# Mutations at the interface of a minibinder with a CFEM domain-containing protein

The surface covered by the binder was a helical face of a CFEM domain-containing protein from Opisthokonta, made up of aliphatic and small polar side chains together with glutamine, lysine and arginine. The binder was a 94-residue minibinder. All structures and binding effects described here were predicted computationally, and none was observed in an experiment.

Target sequence, possibly a single domain of the protein: MKLTTLLAVTLATLAASQTINDVPKCAIPCLDDAIKSKTSCDVKDYKCVCKKENFRKVQGAATACVVQKCGSDVALQQVLPATRKLCAAQ

Starting binder sequence: SEDDFDDYFQKKTIKVYEKIKNKKNAKKKLKKFIKENGLEDLGLDESKSFENFFFDFMEKKFDKFFDEIDEQGEVSEEIEKEAEDFFEKLEKFV

Modelled complex:
Amino acid sequence: MKLTTLLAVTLATLAASQTINDVPKCAIPCLDDAIKSKTSCDVKDYKCVCKKENFRKVQGAATACVVQKCGSDVALQQVLPATRKLCAAQ
Amino acid sequence: SEDDFDDYFQKKTIKVYEKIKNKKNAKKKLKKFIKENGLEDLGLDESKSFENFFFDFMEKKFDKFFDEIDEQGEVSEEIEKEAEDFFEKLEKFV
Repeated sequence: MKLTTLLAVTLATLAASQTINDVPKCAIPCLDDAIKSKTSCDVKDYKCVCKKENFRKVQGAATACVVQKCGSDVALQQVLPATRKLCAAQ
Repeated sequence: SEDDFDDYFQKKTIKVYEKIKNKKNAKKKLKKFIKENGLEDLGLDESKSFENFFFDFMEKKFDKFFDEIDEQGEVSEEIEKEAEDFFEKLEKFV
């Protein structure tokens, strides 16, 4: 029972970490800056960030930076899908 | 849904940017589009580069669309058509 519980908690933590790692690293500073400027969420509090009202503000504010830092192809093909996957996991 | 509209708007914004970013006089044409469509009151900073000016404009338009969605309580067919028409006009004008 305790060993299975510890394993389950560890797996859940790894899954959340792997989901943010799917977001291209070039976009991370853009998202962090947008979270700080547009929400009252802690930068790594993705449950807070992924609430619809907060996510709209973050996404709108981050797009210019993401296009500048990652390019439009990476933004379209990787950043947008990865951020939606991240929020679906919350 | 609101999530589908958000996704549509962000994808379309980036795709339209890619089509217009290298057009001759893109910033001047965008300023003219904003004026001719009565959007001067968005409080845009015209001293920005075209890229920053464009995305600032689109962020403010996104907020305006969501103000309408929040007021209506849904993404109506009317709002979807307004967004489609907006992007078509913008891409065509610039």

The starting design met the target mainly through helices 1 and 3. On binder helix 1, Q10, K11, I14, K15, Y17 and E18 lay along target Q59, T63, V67, S72, L76 and L80. On helix 3, binder E51, N52 and F55 covered the stretch from target T63 to Q68, while binder F62 and F66 rested against target R56. Binder D7, E59 and D70 formed salt bridges with target R84, K38 and R56, respectively.

Each variant was made from, and compared with, the best design up to that point, termed the reference. All mutations were in the binder.

## 1. E2->D and D7->T

E2, in the N-terminal loop, had no persistent contact with the target, while D7 on helix 1 formed a salt bridge with target R84. When the double mutant was set against the starting design, its predicted binding was superior, and it became the reference.

D2 formed a backbone hydrogen bond with target R84, and T7 only grazed target Q59 and R84. The salt bridge from position 7 thus appeared dispensable, although the gain could not be assigned to either mutation alone.

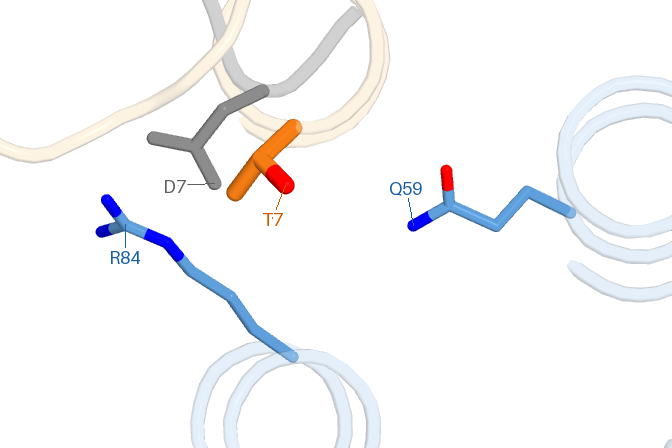
D7->T beside target Q59 and R84, with the old side chain in gray, the new one in orange and target residues in blue. Only one of the repeated predictions is pictured each time, with dashes for its possible hydrogen bonds; a bond that most other predictions lack is treated as absent in the text.

## 2. E51->S

E51 on helix 3 lay against target Q68. With serine in its place, predicted binding held, and the reference was kept.

S51 hydrogen-bonded to target Q68, so one type of contact may have substituted for another. The backbone hydrogen bond between binder D2 and target R84 disappeared without evident cost.

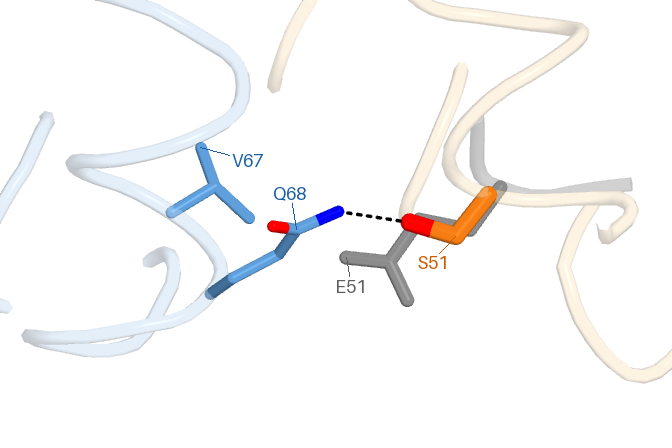
E51->S with target V67 and Q68.

## 3. D4->E and N52->K

In the reference, loop residue D4 made marginal contact with target R84, as did N52 of helix 3 with target Q68. The paired mutations seemed to hurt modelled binding and were not retained.

Neither new side chain engaged the target steadily. Binder D2 lost its hydrogen bond with target R84 and formed a salt bridge with target K52. Removing the amide near target Q68, or adding positive charge against a target rich in basic residues, may have been unfavorable, but the mutations were not tested separately.

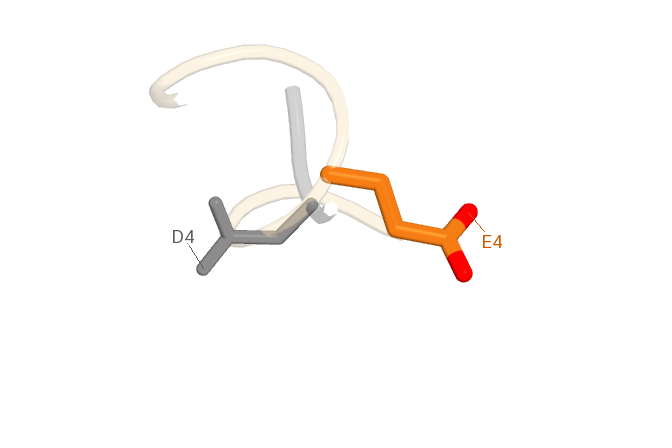
D4->E, with no target residue near enough to be drawn.

## 4. E51->F and F55->L

On binder helix 3, E51 contacted target Q68, and F55 covered target T63, A64 and V67. The modelled interface after both mutations was plausibly far less stable, and the variant was discarded.

F51 spread over target A64, V67 and Q68, whereas L55 kept target T63 and A64 but no longer reached V67. Farther along the helix, binder E59 lost its salt bridge with target K38, and binder F62 lost contact with target R56. Relocating the aromatic ring by a helical turn may have disturbed the seating of helix 3.

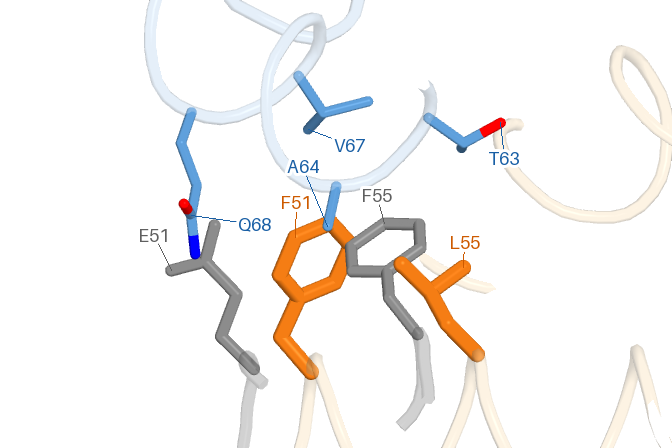
E51->F and F55->L with target T63, A64, V67 and Q68.

## 5. D3->Q

Loop residue D3 formed a salt bridge with target R84 in the reference. The glutamine mutant was classified as neutral for predicted affinity and was not carried forward.

Q3 settled against the target's F55, and binder D2 left target R84 for salt bridges with target K52 and R56. The acidic loop apparently had alternative partners of similar value.

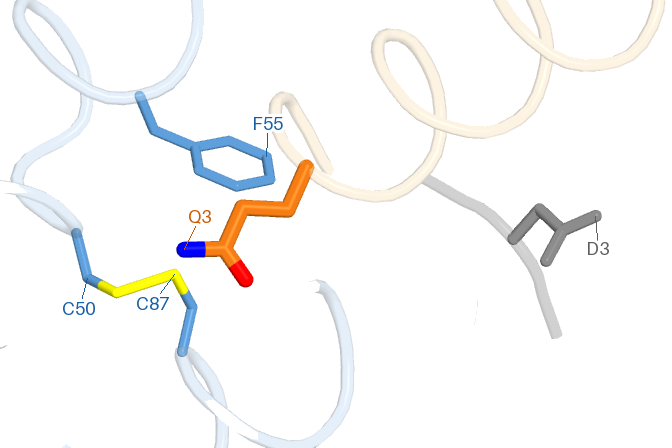
D3->Q with target C50, F55 and C87, the old binder superimposed on the new pose.

## 6. E18->N and F66->Y

E18 on helix 1 touched and hydrogen-bonded to target S72, and F66 on helix 3 leaned on target R56. With both mutations made, the binder was expected to bind about equally well, so the reference stood.

N18 kept the hydrogen bond, and Y66 stayed against the arginine. Each substitution preserved the relevant chemistry, a polar group in one case and an aromatic ring in the other, which probably explained the tolerance.

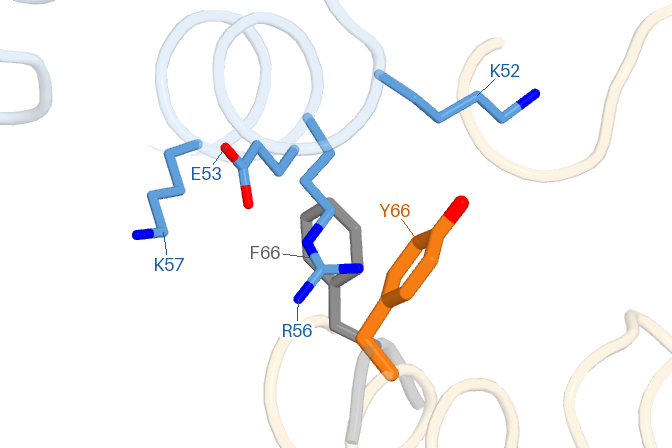
F66->Y with target K52, E53, R56 and K57.

## 7. F62->L and I69->W

On helix 3, F62 lay against target R56 and G60, while I69 only brushed R56. Compared with the reference, the variant was indistinguishable in computed binding and was not adopted.

L62 retained only slight contact with target R56, and W69 reached target K52. Either a loss at one position offset a gain at the other, or neither contact contributed much.

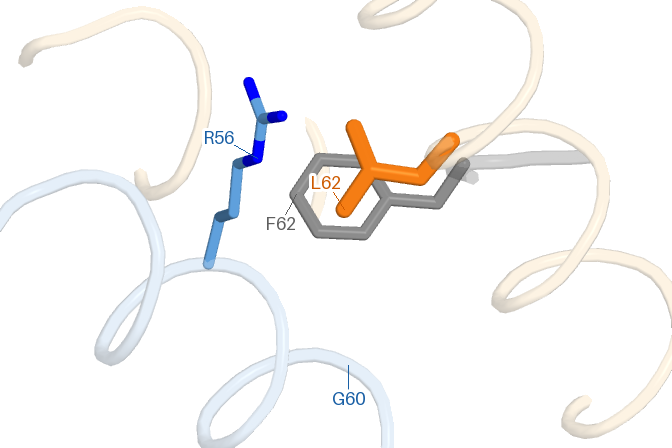
F62->L with target R56 and G60.

## 8. I14->F

I14 on helix 1 sat among target T63, V67, S72 and L76. On its replacement by phenylalanine, predicted binding worsened sharply, and isoleucine was kept.

F14 still touched target T63, V67 and L76 but met A75 in place of S72. Binder Q10 lost its contact with target Q59 and its hydrogen bond to target T63. The larger, rigid ring probably fitted poorly and shifted helix 1. New salt bridges from binder D2 to target K52 and from binder D6 to target R84 did not compensate.

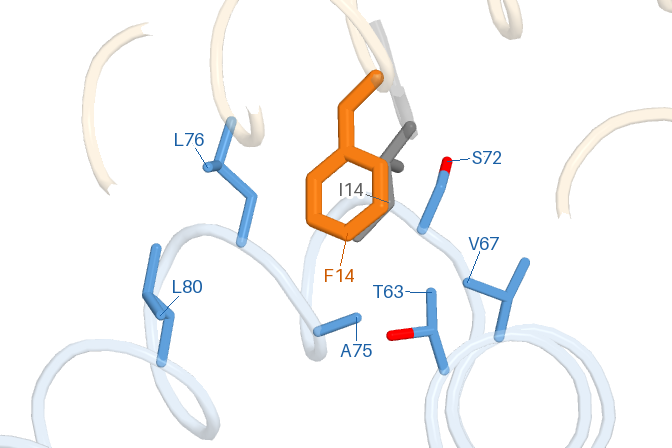
I14->F with target T63, V67, S72, A75, L76 and L80.

## 9. Q10->E

Q10 on helix 1 contacted target Q59 and L80 and hydrogen-bonded to target T63. The mutation seemed neutral for modelled binding, leaving the reference unchanged.

E10 preserved these interactions and also lay against target T63. Target R84 now hydrogen-bonded to binder T7 instead of D2. Glutamate has nearly the shape of glutamine, which likely let it fill the same role despite its charge.

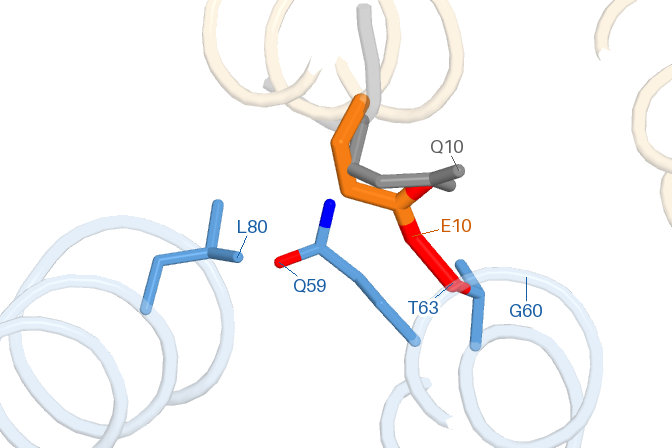
Q10->E with target Q59, G60, T63 and L80.

## 10. D2->V and D6->W

Loop residue D2 made a backbone hydrogen bond with target R84, and D6 on helix 1 lay against target R56 in a salt bridge. After these mutations the predicted interface was plausibly less stable, and neither was retained.

V2 scarcely reached target K52, while W6 contacted the target's F55, Q59 and L80. Target R56 lost its salt bridges with both binder D6 and binder D70. The added hydrophobic contact apparently did not repay the removal of acidic groups near basic target residues.

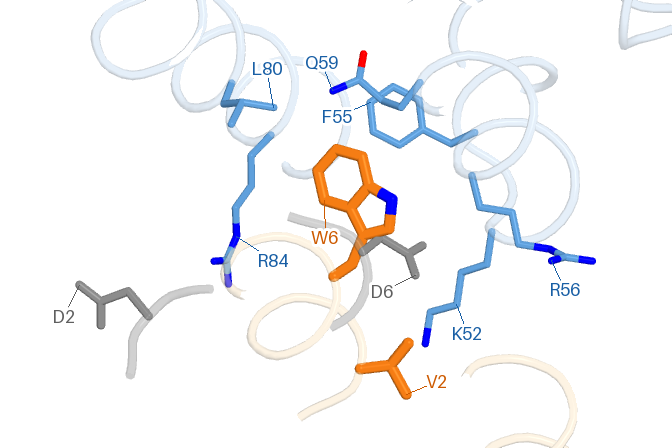
D6->W and D2->V with target K52, F55, R56, Q59, L80 and R84.

## 11. F62->Q

The ring of F62 on helix 3 rested on target R56 and G60. The glutamine mutant was classified as affinity-enhancing in the prediction and became the new reference.

Q62 made only glancing contact with target G60, so the contacts did not explain the gain. Leucine had also reduced contact here, without benefit, although it was accompanied by I69->W. A polar side chain may therefore have suited the surroundings of the arginine better than a hydrophobic one.

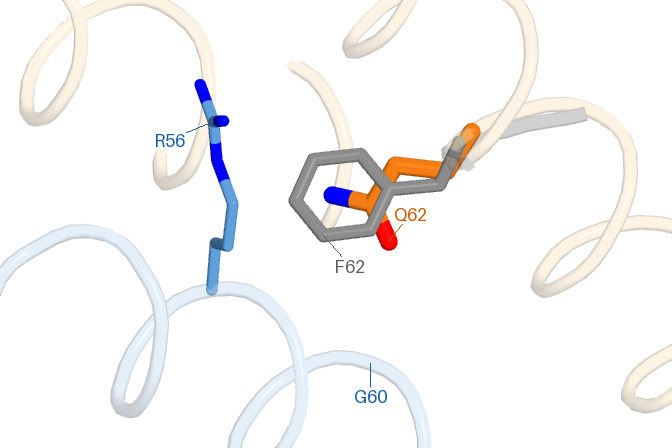
F62->Q with target R56 and G60.

## 12. D3->P and K11->R

In the new reference, loop residue D3 lightly touched target R84, and K11 on helix 1 lay against target L76. With both substitutions, the binder was predicted to bind about as well as before, and the reference was kept.

P3 had no lasting target contact. R11 contacted target L76 and L80 and hydrogen-bonded to the L76 backbone. As with glutamine earlier, position 3 appeared not to require an acid.

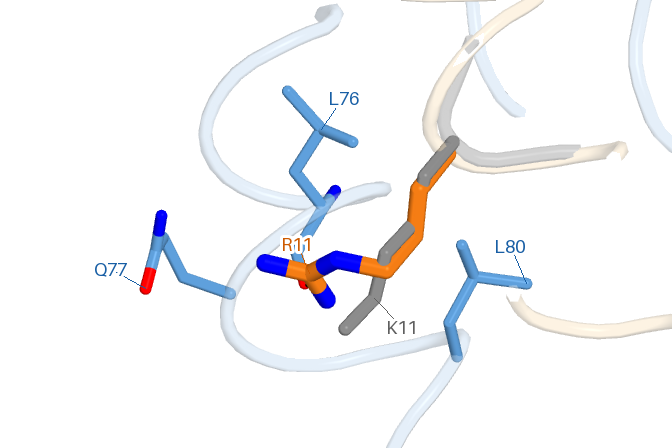
K11->R with target L76, Q77 and L80.

## 13. K11->R

Here K11, the helix 1 lysine beside target L76, was mutated alone. Set against the reference, the variant showed essentially the same predicted binding and was not adopted.

R11 again touched target L76 and hydrogen-bonded to its backbone, and binder D6 gained contact with target R56. This made it unlikely that proline had masked a benefit in the preceding variant. The new hydrogen bond may merely have replaced one with water.

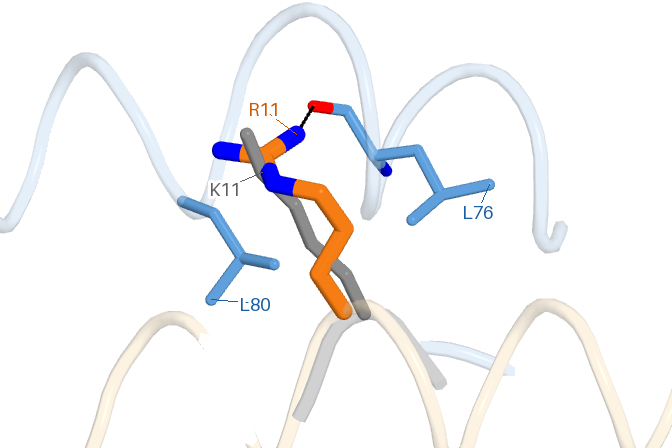
K11->R with target L76 and L80.

## 14. Q10->I

Q10 on helix 1 still lay against target Q59 and L80, with a hydrogen bond to target T63. With isoleucine at this position, computed binding improved, and the variant became the reference.

I10 kept the contacts with target Q59 and L80 and gave up the hydrogen bond. Glutamine and glutamate, which had performed alike, both pay a price for shedding water at an interface. An aliphatic side chain could plausibly cover the leucine at lower cost.

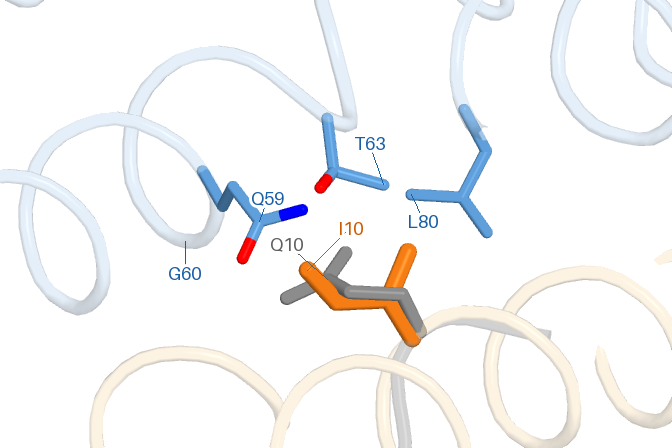
Q10->I with target Q59, G60, T63 and L80.

## 15. T7->D

T7 on helix 1 now touched and hydrogen-bonded to target R84. Restoring the original aspartate seemed to leave predicted binding unchanged, and threonine was retained.

D7 recovered the salt bridge with target R84, hydrogen-bonded to target Q59 and contacted target L80. Binder D3 replaced D4 as a salt-bridge partner of that arginine, while binder I10 lost contact with target L80. These changes may have cancelled out. At least in this background, threonine had no clear advantage over aspartate.

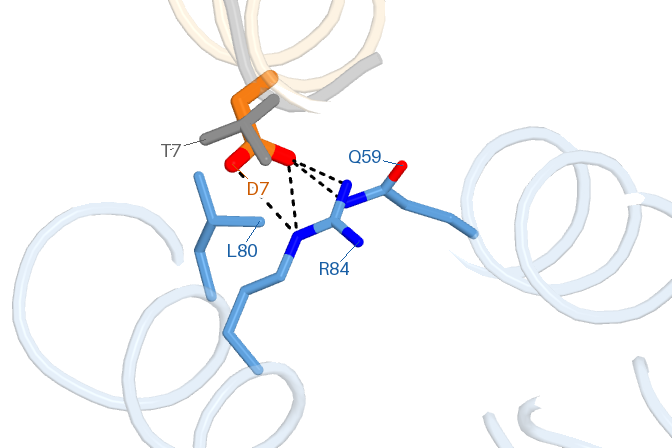
T7->D with target Q59, L80 and R84.

## 16. K12->Q

K12 on helix 1 had no sustained contact with the target. The modelled interface after the mutation was plausibly as stable as before, and the reference stood.

Q12 likewise stayed clear of the target, consistent with a position outside the binding face.

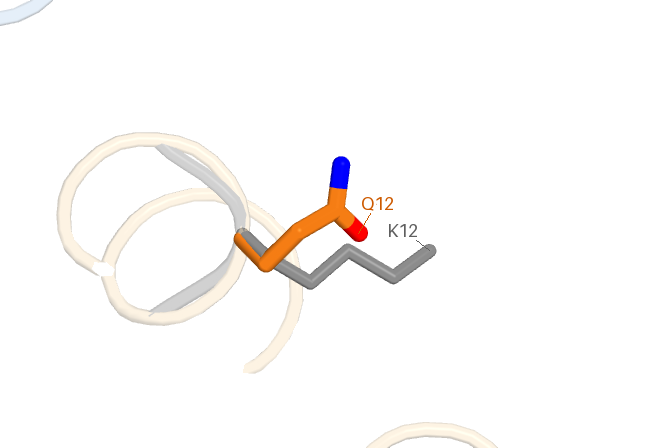
K12->Q, with no target residue close enough to be shown.

## 17. I14->Y

I14 on helix 1 remained nestled among target T63, V67, S72 and L76. The tyrosine mutant was classified as strongly reducing predicted affinity and was discarded.

Like phenylalanine, Y14 contacted target T63, V67, A75 and L76 and no longer touched S72. A new hydrogen bond between binder E51 and target Q68 did not offset the change. The similar behavior of both aromatic residues suggested that ring size and shape, more than the hydroxyl group, caused the loss.

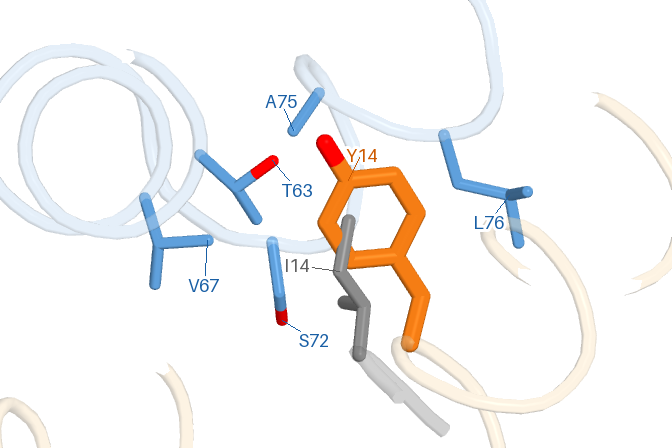
I14->Y with target T63, V67, S72, A75 and L76.

## Final design and preferences of the target

The best design overall was variant 14, which carried E2->D, D7->T, Q10->I and F62->Q. Its predicted binding was far better than that of the starting design, and its interface was modelled with confidence.

Final binder sequence: SDDDFDTYFIKKTIKVYEKIKNKKNAKKKLKKFIKENGLEDLGLDESKSFENFFFDFMEKKQDKFFDEIDEQGEVSEEIEKEAEDFFEKLEKFV

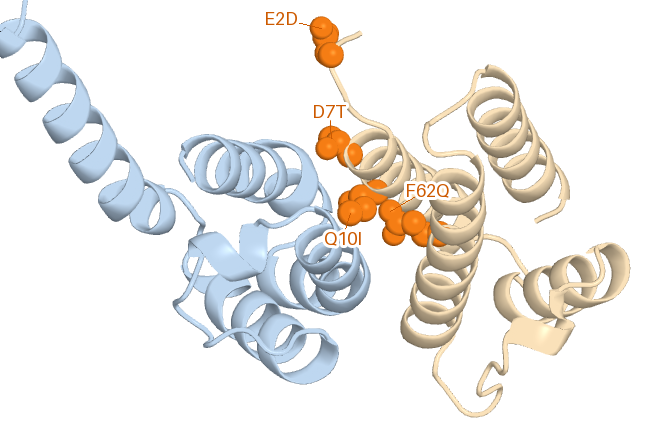
The final complex, with the target in pale blue, the binder in pale orange and side chains that differ from the start as orange spheres.

On binder helix 1, the predictions favored branched aliphatic side chains: I14 among target T63, V67, S72 and L76, and I10 against target Q59 and L80. On helix 3, binder F55 covered target T63, A64 and V67, although its contribution was never isolated. Glutamine was preferred to phenylalanine at binder position 62, and either phenylalanine or tyrosine was accepted at position 66 beside target R56.

Around this core, the favored design placed polar residues at positions 18, 51 and 52 against target S72 and Q68, and acids opposite the basic residues. Binder D4 paired with target K52 and R84, D6 with target K52, E59 with target K38, and D70 with target R56. The N-terminal acids changed partners readily, suggesting that their overall charge mattered more than any particular pairing. Additional polar contacts from positions 7 and 11 brought no predicted gain.

The predictions most clearly disfavored an aromatic ring at binder position 14 and the combination of E51->F with F55->L. They also argued against replacing both D2 and D6 with hydrophobic residues, and against combining D4->E with N52->K.